# Nanobody swaps against a transposase IS200-like domain

Target, a transposase IS200-like domain-containing protein from a marine sediment metagenome: MPRQKRKLGISKIYHIIARGNERKDIFLDDEDKNKFIQIITNKKKKNEYTLYAYCLMNNHLHLLLKEEEDNISRVMRRINTAYAYYFNKKYNRIGHVFQNRFRSEPVENDRYLISLVRYIHNNPVKAAT

Starting nanobody: QVQLVESGGGPVEAGGSLRLSCAASGRTSDIFLMAWFRQAPGKEREFLSVLLWPVNRTSIADSVKGRFTMSRDPAKITVYLQMNGLKPEDTAVYYCAALLTVNGVVNLDQGVELDWGQGTQVTVSS

Predicted complex (target, then binder):
């Protein structure tokens, strides 16, 4: 089966979207979200990748991630596998948690940066509490 | 927090040019992006441009593309908005904004806020 190649960017910074299989929820409580964050910040080496931003929705997630010494496909496979193990164990499930393919767009796309800033501006803060 | 001080505004004739500056101080090592907005009287604040600090990557809103450009001086931790071909409808208060990381990352789930400068007035006469 031919693999569809990921778009590449000069900066190696990517907007990544990973989604639950069949659009099912992948985060059911705050413990699940915290576990995912623990997994993505617990690197094998300090300079494998850089995580700049994240947004964890119930059935999908967004990352802004810079590819460093490891390639983002391997990074995402490792992260998704570790989280799926946790999720399946916690909820007594078997099978895939994430869709097999994540989306990635290089940040060099002008519309991405504009969309990000507009999103931040239009979704004002609840964190100040 | 980062403190942002805009400068370079003022009166200008239609067709003229201005260069706005925004100098950052405080937690400048945490800057993830900086942006320019403007707010004309009686209107909502309008996005103009953004610079992604770690890689010096800029994007410009379509409404001002071709007339406005954004750049930076990393030694001074300063961004610029070069405005050419100014029109009376460009009359507004121009604001600088920054988004900082917390512990090296931005958590968008928690409704992050931009840090804002006080603004600088640009008035374009016909």
């Amino acid at each position: 089966m031919p693999r569809q190649k990921r778009k590449l960017g000069i900066s190696k910074i990517y907007h990544i979207i990973a989604r639950g299989n069949e659009r099912k929820d992948i985060f059911l409580d705050d413990e699940d979200k915290n576990k995912f964050i623990q997994i993505i910040t617990n690197k094998k080496k300090k300079n494998e990748y850089t995580l700049y931003a994240y947004c964890l929705m119930n059935n999908h997630l967004h990352l802004l991630l810079k590819e460093e010494e490891d390639n983002i496909s391997r990074v995402m496979r490792r992260i998704n596998t570790a989280y799926a193990y946790y999720f399946n164990k916690k909820y007594n499930r078997i099978g895939h948690v994430f869709q097999n393919r994540f989306r990635s767009e290089p940040v060099e796309n002008d519309r991405y940066l504009i969309s990000l800033v507009r999103y931040i501006h239009n979704n004002p803060v609840k964190a100040a509490t | 927090q980062v403190q942002l001080v805009e400068s370079g505004g003022g009166p200008v004739e239609a067709g003229g040019s201005l260069r706005l500056s925004c100098a950052a101080s405080g937690r400048t090592s945490d800057i993830f992006l900086m942006a320019w907005f403007r707010q004309a009287p009686g209107k909502e604040r309008e996005f103009l441009s953004v610079l992604l600090w770690p890689v010096n990557r800029t994007s410009i809103a379509d409404s001002v593309k071709g007339r406005f450009t954004m750049s930076r001086d990393p030694a001074k931790i300063t961004v610029y908005l070069q405005m050419n071909g100014l029109k009376p409808e460009d009359t507004a208060v121009y604001y600088c904004a920054a988004l900082l990381t917390v512990n090296g990352v931005v958590n968008l789930d928690q409704g992050v806020e931009l840090d804002w400068g006080q603004g600088t007035q640009v008035t374009v006469s016909s």

Residues are numbered sequentially along each chain, not by an antibody scheme. In the starting model, the binder's CDR3 lay along the target strand from Leu51 to Leu56, pairing backbones with Tyr52 and Tyr54, while CDR1 touched the same strand. CDR2 and the framework covered the target's helical surface from Leu113 to His121.

No experimental affinity data support this account; all structures and binding outcomes are predictions. Each mutant carried one or more swaps in the binder and was compared with the parent, the best design at that point.

## R57T

The R57T mutant was predicted to bind more tightly than the parent. In CDR2, Arg57 had formed a salt bridge with target Asp110 and a hydrogen bond to the backbone of target Glu108. Threonine gave up both and simply rested against Glu108, while binder Glu113 lost touch with target Val125. These losses do not explain the gain, though a short side chain may cost less to immobilize. The mutant became the parent.

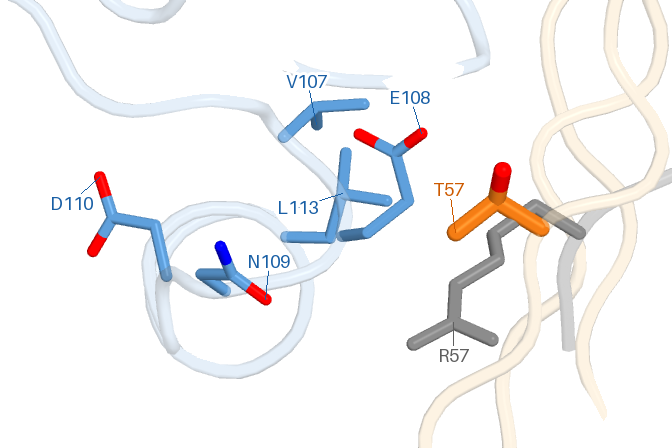
R57T near target Glu108 and Asp110, with the old side chain gray, the new one orange and target residues blue. Only one of the repeated predictions is pictured each time, with dashes for its possible hydrogen bonds; the text counts only contacts that most of the models share.

## V50I, L52F and V105L

Together, V50I, L52F and V105L seemed unfavorable to predicted binding. In CDR2, Ile50 traded target Leu113 and Val117 for Ile114, while Phe52 kept the leucine's partners. In CDR3, Leu105 lost target Ala53. The pose shifted, suggesting that the added bulk fitted poorly, though no single swap could be blamed. The parent was kept.

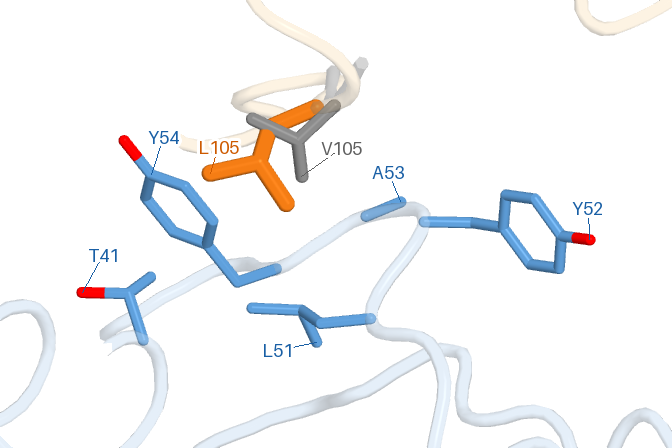
V105L beside target Leu51, Tyr52, Ala53 and Tyr54.

## F32G, L52N and P54K

The F32G, L52N and P54K mutant looked like a large step backward in modelled binding, and no reliable pose emerged. In the parent, Phe32 of CDR1 and Pro54 of CDR2 had lain against target Tyr52, and binder Leu52 against target Val107 and Leu113. Deleting the ring and introducing polar side chains probably deprived this hydrophobic patch of its cover. None of the swaps was retained.

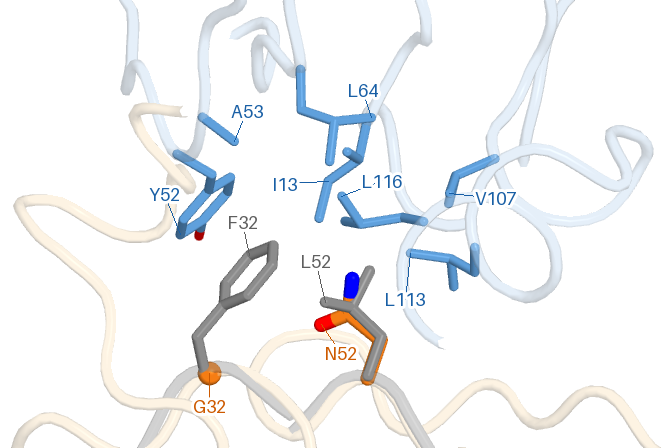
L52N and F32G overlaid on the parent's pose, near target Tyr52, Leu64, Val107 and Leu113.

## L99P and N107S

The binder with L99P and N107S, both in CDR3, was predicted to underperform the parent. Pro99 lost the leucine's faint contact with target Ile120. Ser107 still touched target Tyr54 but lacked the asparagine's hydrogen bond, perhaps for want of reach. The pose moved, and framework Phe37 and Phe47 lost contacts with the target helix. The pair was dropped.

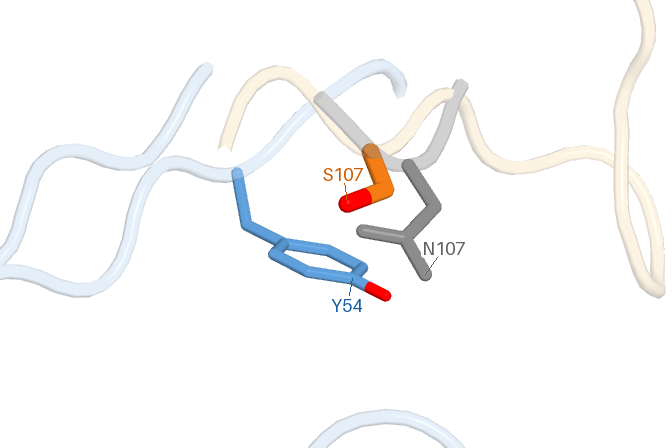
N107S next to target Tyr54.

## L108G

With L108G, the binder's computed hold on the target loosened greatly. Leu108 in CDR3 had packed against target Tyr54, Cys55 and Leu116. Glycine preserved the backbone hydrogen bond to Tyr54 but none of that packing, so strand pairing alone appeared insufficient here. Leucine stayed.

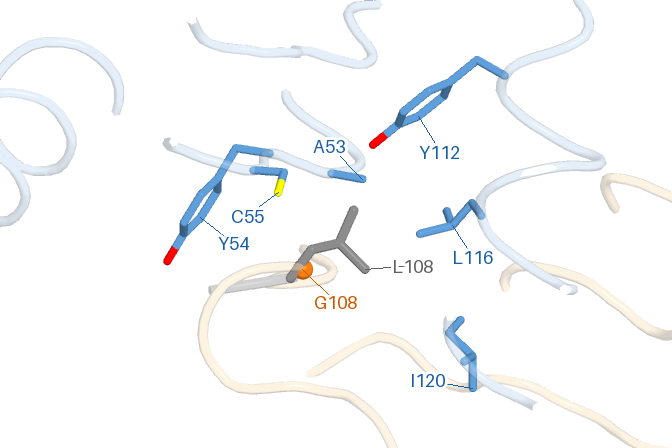
L108G among target Tyr54, Cys55, Leu116 and Ile120.

## L99E

The L99E mutant was predicted to bind more loosely than the parent. Leu99 had only grazed target Ile120, and glutamate made no lasting contact. Yet the pose shifted, pulling binder Leu33 and Phe37 off target Val117 and Phe32 off target Tyr52. The leucine may support the surrounding hydrophobic surface, where a charge would be costly, and it was kept.

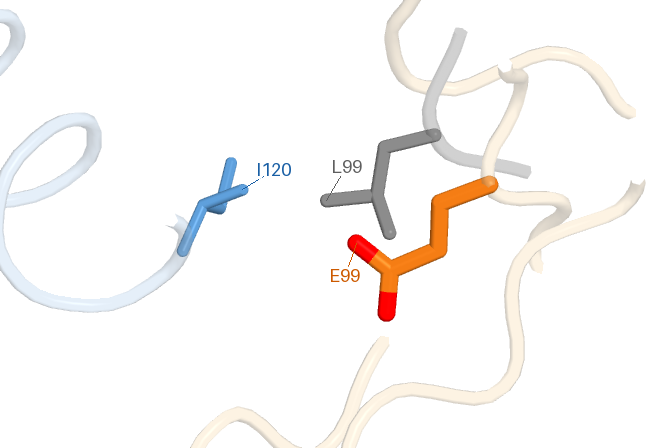
L99E near target Ile120.

## P54F, G104L and V105I

Combining P54F, G104L and V105I appeared highly unfavorable to modelled binding and left no dependable pose. Binder Pro54 had touched target Tyr52, Gly104 had skimmed target Leu51, and Val105 had sat along the strand from Leu51 to Tyr54. Larger residues may have crowded the strand, or losing proline and glycine may have reshaped the loops. The parent stood.

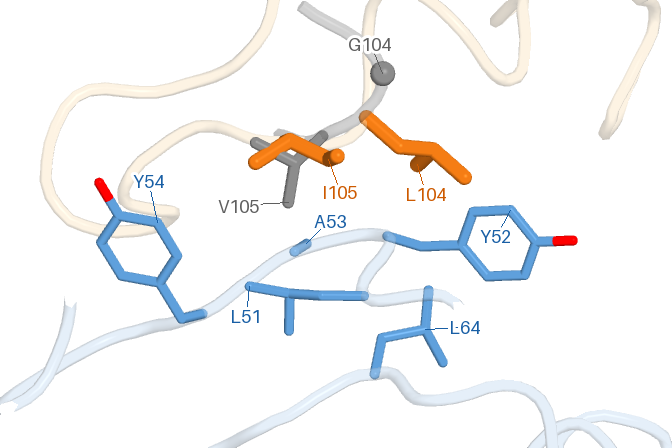
V105I and G104L by the target strand from Leu51 to Tyr54.

## V112S

The V112S mutant looked like a wash in predicted binding. In CDR3, Val112 had packed against target Ile120, whereas serine only brushed Ile120 and Pro124. Binder Leu99 settled onto Ile120 and binder Leu114 onto target His121, which may have compensated. The position seemed to tolerate a polar residue, but the swap was not carried forward.

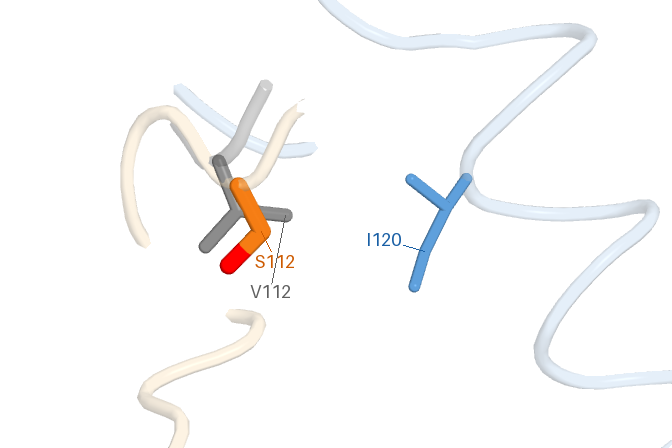
V112S beside target Ile120.

## F32E and N107W

The binder with F32E and N107W fell far short of the parent in computed binding, and it could not be placed with confidence. Glutamate put a charge where Phe32 had covered target Tyr52 and Leu64. Tryptophan put a bulky ring where Asn107 had hydrogen-bonded to target Tyr54. Either could have disrupted the fit, and both were discarded.

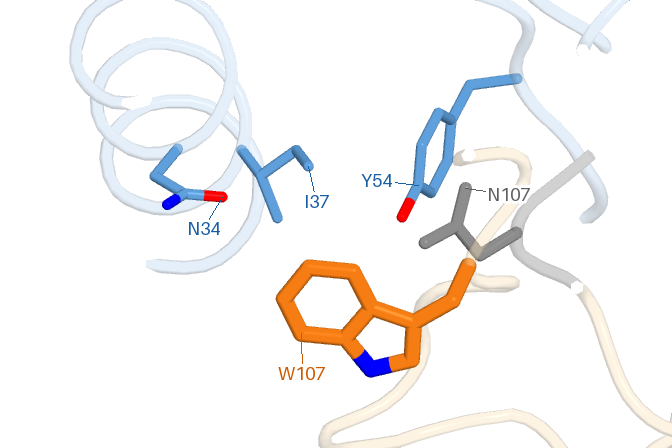
N107W near target Asn34, Ile37 and Tyr54.

## L99R and V112M

With L99R and V112M, the predicted grip weakened. Met112 packed against target Ile120 as valine had, while Arg99 lost the leucine's light touch on that residue. Given the glutamate result, a charge at position 99 was the likelier cause, although arginine was not tested alone. The parent was unchanged.

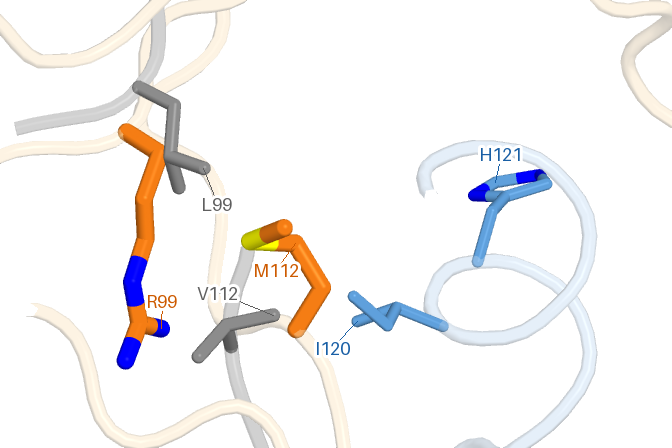
V112M and L99R near target Ile120 and His121.

## N56G, V112Q and E113Y

The N56G, V112Q and E113Y mutant was modelled as a tighter binder than the parent. Position 56 in CDR2 made no stable contact before or after. In CDR3, Gln112 kept the packing on target Ile120, and Tyr113 grazed it as glutamate had.

The contact changes lay elsewhere: binder Val50 gained target Ile114, Leu52 gained Ile13 and Leu99 gained Ile120, while binder Leu33 loosened from Val117. The swaps may have helped the loops settle, but their individual shares were unknown. All three entered the new parent.

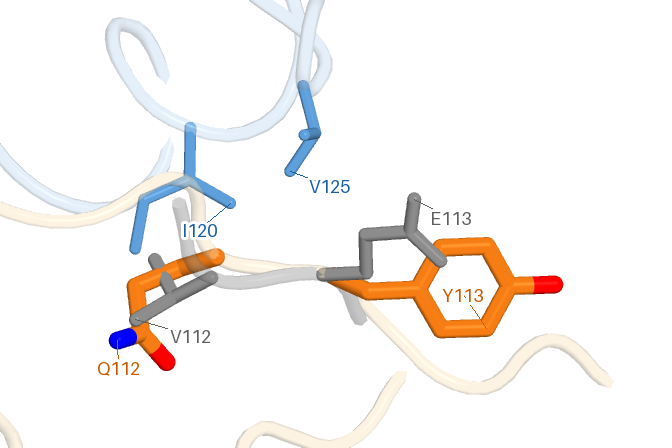
V112Q and E113Y near target Ile120 and Val125.

## L99S, V105M and Q112W

Placed in that parent, L99S, V105M and Q112W seemed very unfavorable to predicted binding. Ser99 lost target Ile120, Met105 exchanged target Tyr52 for Thr41, and Trp112 reached target Leu116 as well as Ile120. Binder Val50 and Leu52 lost their recently gained contacts. The larger side chains may have disturbed the seating, and serine may have removed support at position 99. The set was rejected.

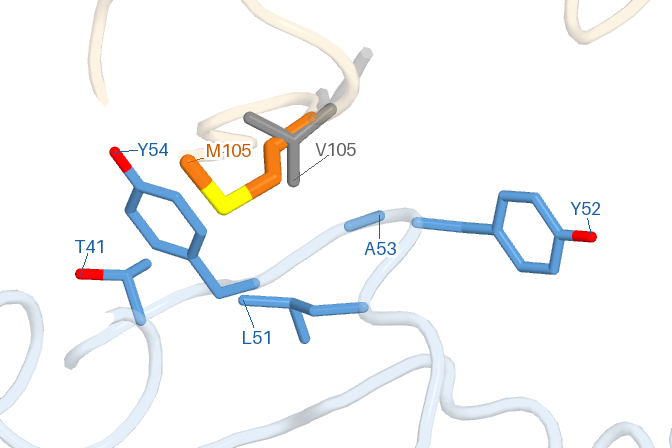
V105M among target Thr41, Leu51, Tyr52 and Tyr54.

## L33F, G104F and D109E

The L33F, G104F and D109E mutant looked like a major setback in computed binding, with no trustworthy pose. Binder Leu33 had lightly touched the target helix, and Gly104 the target strand. Asp109 in CDR3 had packed against target Cys55 and Leu56 and hydrogen-bonded to the Leu56 backbone. The new rings may have lacked room, or the longer acid may have misplaced that bond. The parent remained.

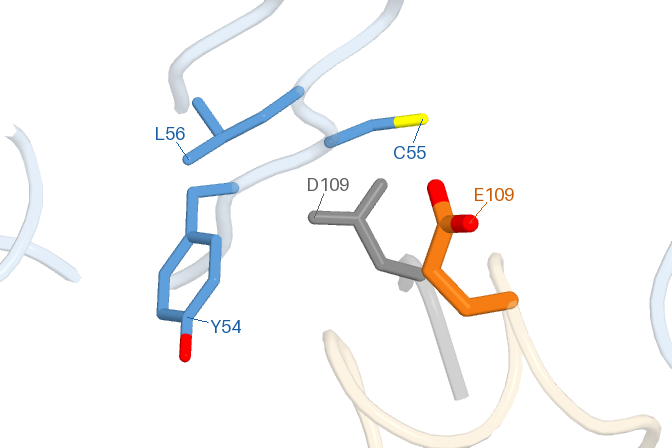
D109E overlaid on the parent's pose, beside target Tyr54, Cys55 and Leu56.

## L108F

The binder with L108F was expected to bind less well than the parent. Phenylalanine kept the backbone bond and the leucine's packing on target Tyr54, Cys55, Leu116 and Ile120, and it added Ala53. Elsewhere, binder Leu52 lost target Ile13. The contacts explain little, but together with the glycine result this suggested a pocket shaped for leucine, which was retained.

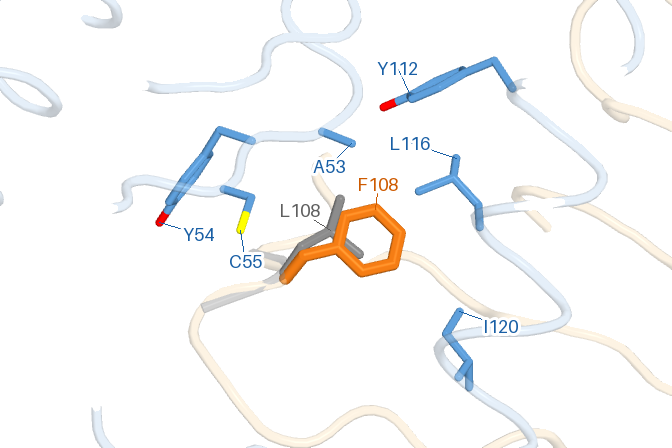
L108F among target Ala53, Tyr54, Cys55, Leu116 and Ile120.

## L52A and L108I

With L52A and L108I, the modelled hold slackened sharply and no credible pose was found. Alanine was probably too short to replace binder Leu52 against target Ile13, Val107 and Leu113. Isoleucine branches closer to the backbone than leucine and may have fitted badly between target Tyr54 and Leu116. Their effects could not be separated, and neither was kept.

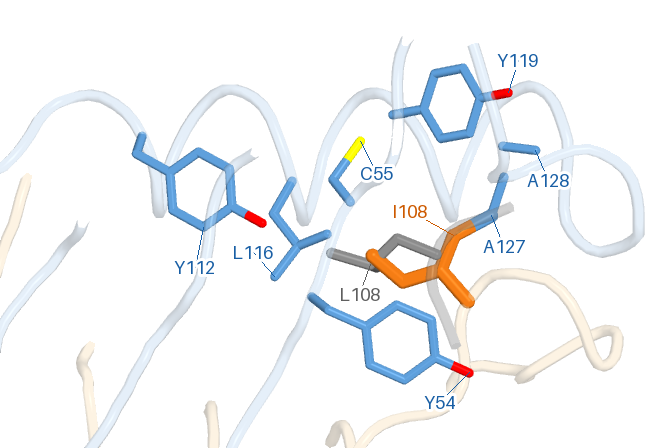
L108I near target Tyr54, Cys55 and Leu116.

## V55D and G111L

The V55D and G111L mutant was predicted to bind more tightly than the parent. In CDR2, Asp55 kept the valine's contacts with target Ser11 and Ile13 and added a hydrogen bond to Ser11. In CDR3, Gly111 had only skimmed target Val125, whereas leucine packed against target Asn123. Binder Phe32 also gained target Ala53, and Thr57 gained Val107. Either swap could have helped at the edge of the site, and both were kept.

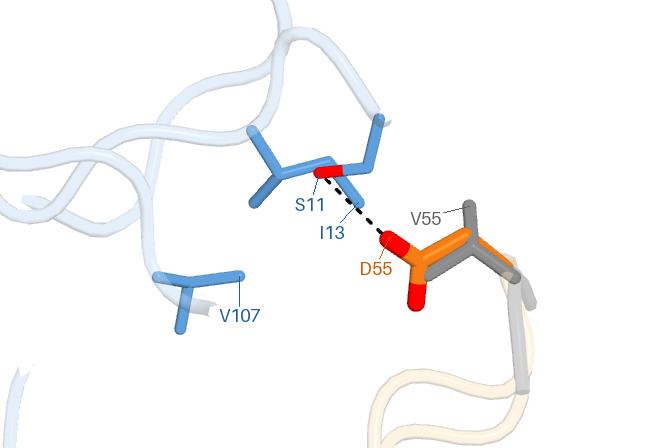
V55D beside target Ser11, Ile13 and Val107.

## The resulting design

That mutant was the best overall, with a confidently modelled interface and far better predicted binding than the start. It carried V55D, N56G, R57T, G111L, V112Q and E113Y.

Final nanobody: QVQLVESGGGPVEAGGSLRLSCAASGRTSDIFLMAWFRQAPGKEREFLSVLLWPDGTTSIADSVKGRFTMSRDPAKITVYLQMNGLKPEDTAVYYCAALLTVNGVVNLDQLQYLDWGQGTQVTVSS

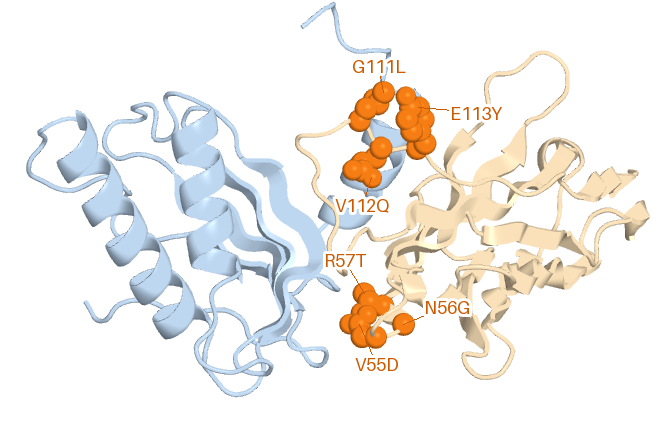
The final complex, with the target pale blue, the binder pale orange and side chains that differ from the start as orange spheres.

## What the predictions favored

The predictions favored a CDR3 that paired with the target strand, through backbone bonds from binder Val106 and Leu108 to target Tyr52 and Tyr54. Position 108 had the clearest side-chain preference, with leucine beating both glycine and phenylalanine. Binder Asn107 and Asp109 supplied hydrogen bonds to target Tyr54 and Leu56. Small residues at binder positions 104 and 105 also fared best, though these, like 107 and 109, were changed only in combinations.

Hydrophobic cover carried the rest. Binder Phe32 and Pro54 lay on target Tyr52, and Leu52 on target Ile13 and Leu113. Binder Phe37, Phe47 and Val50 covered the helix around target Val117, while Leu99 met target Ile120.

The margins allowed more variety. Favored designs had threonine at binder position 57, aspartate at 55 facing target Ser11, leucine at 111 facing target Asn123, and glutamine at 112. The models argued against replacing binder Leu99 with a charged residue, resizing Leu108, stripping hydrophobic cover from CDR1 and CDR2, or adding bulk along the target strand.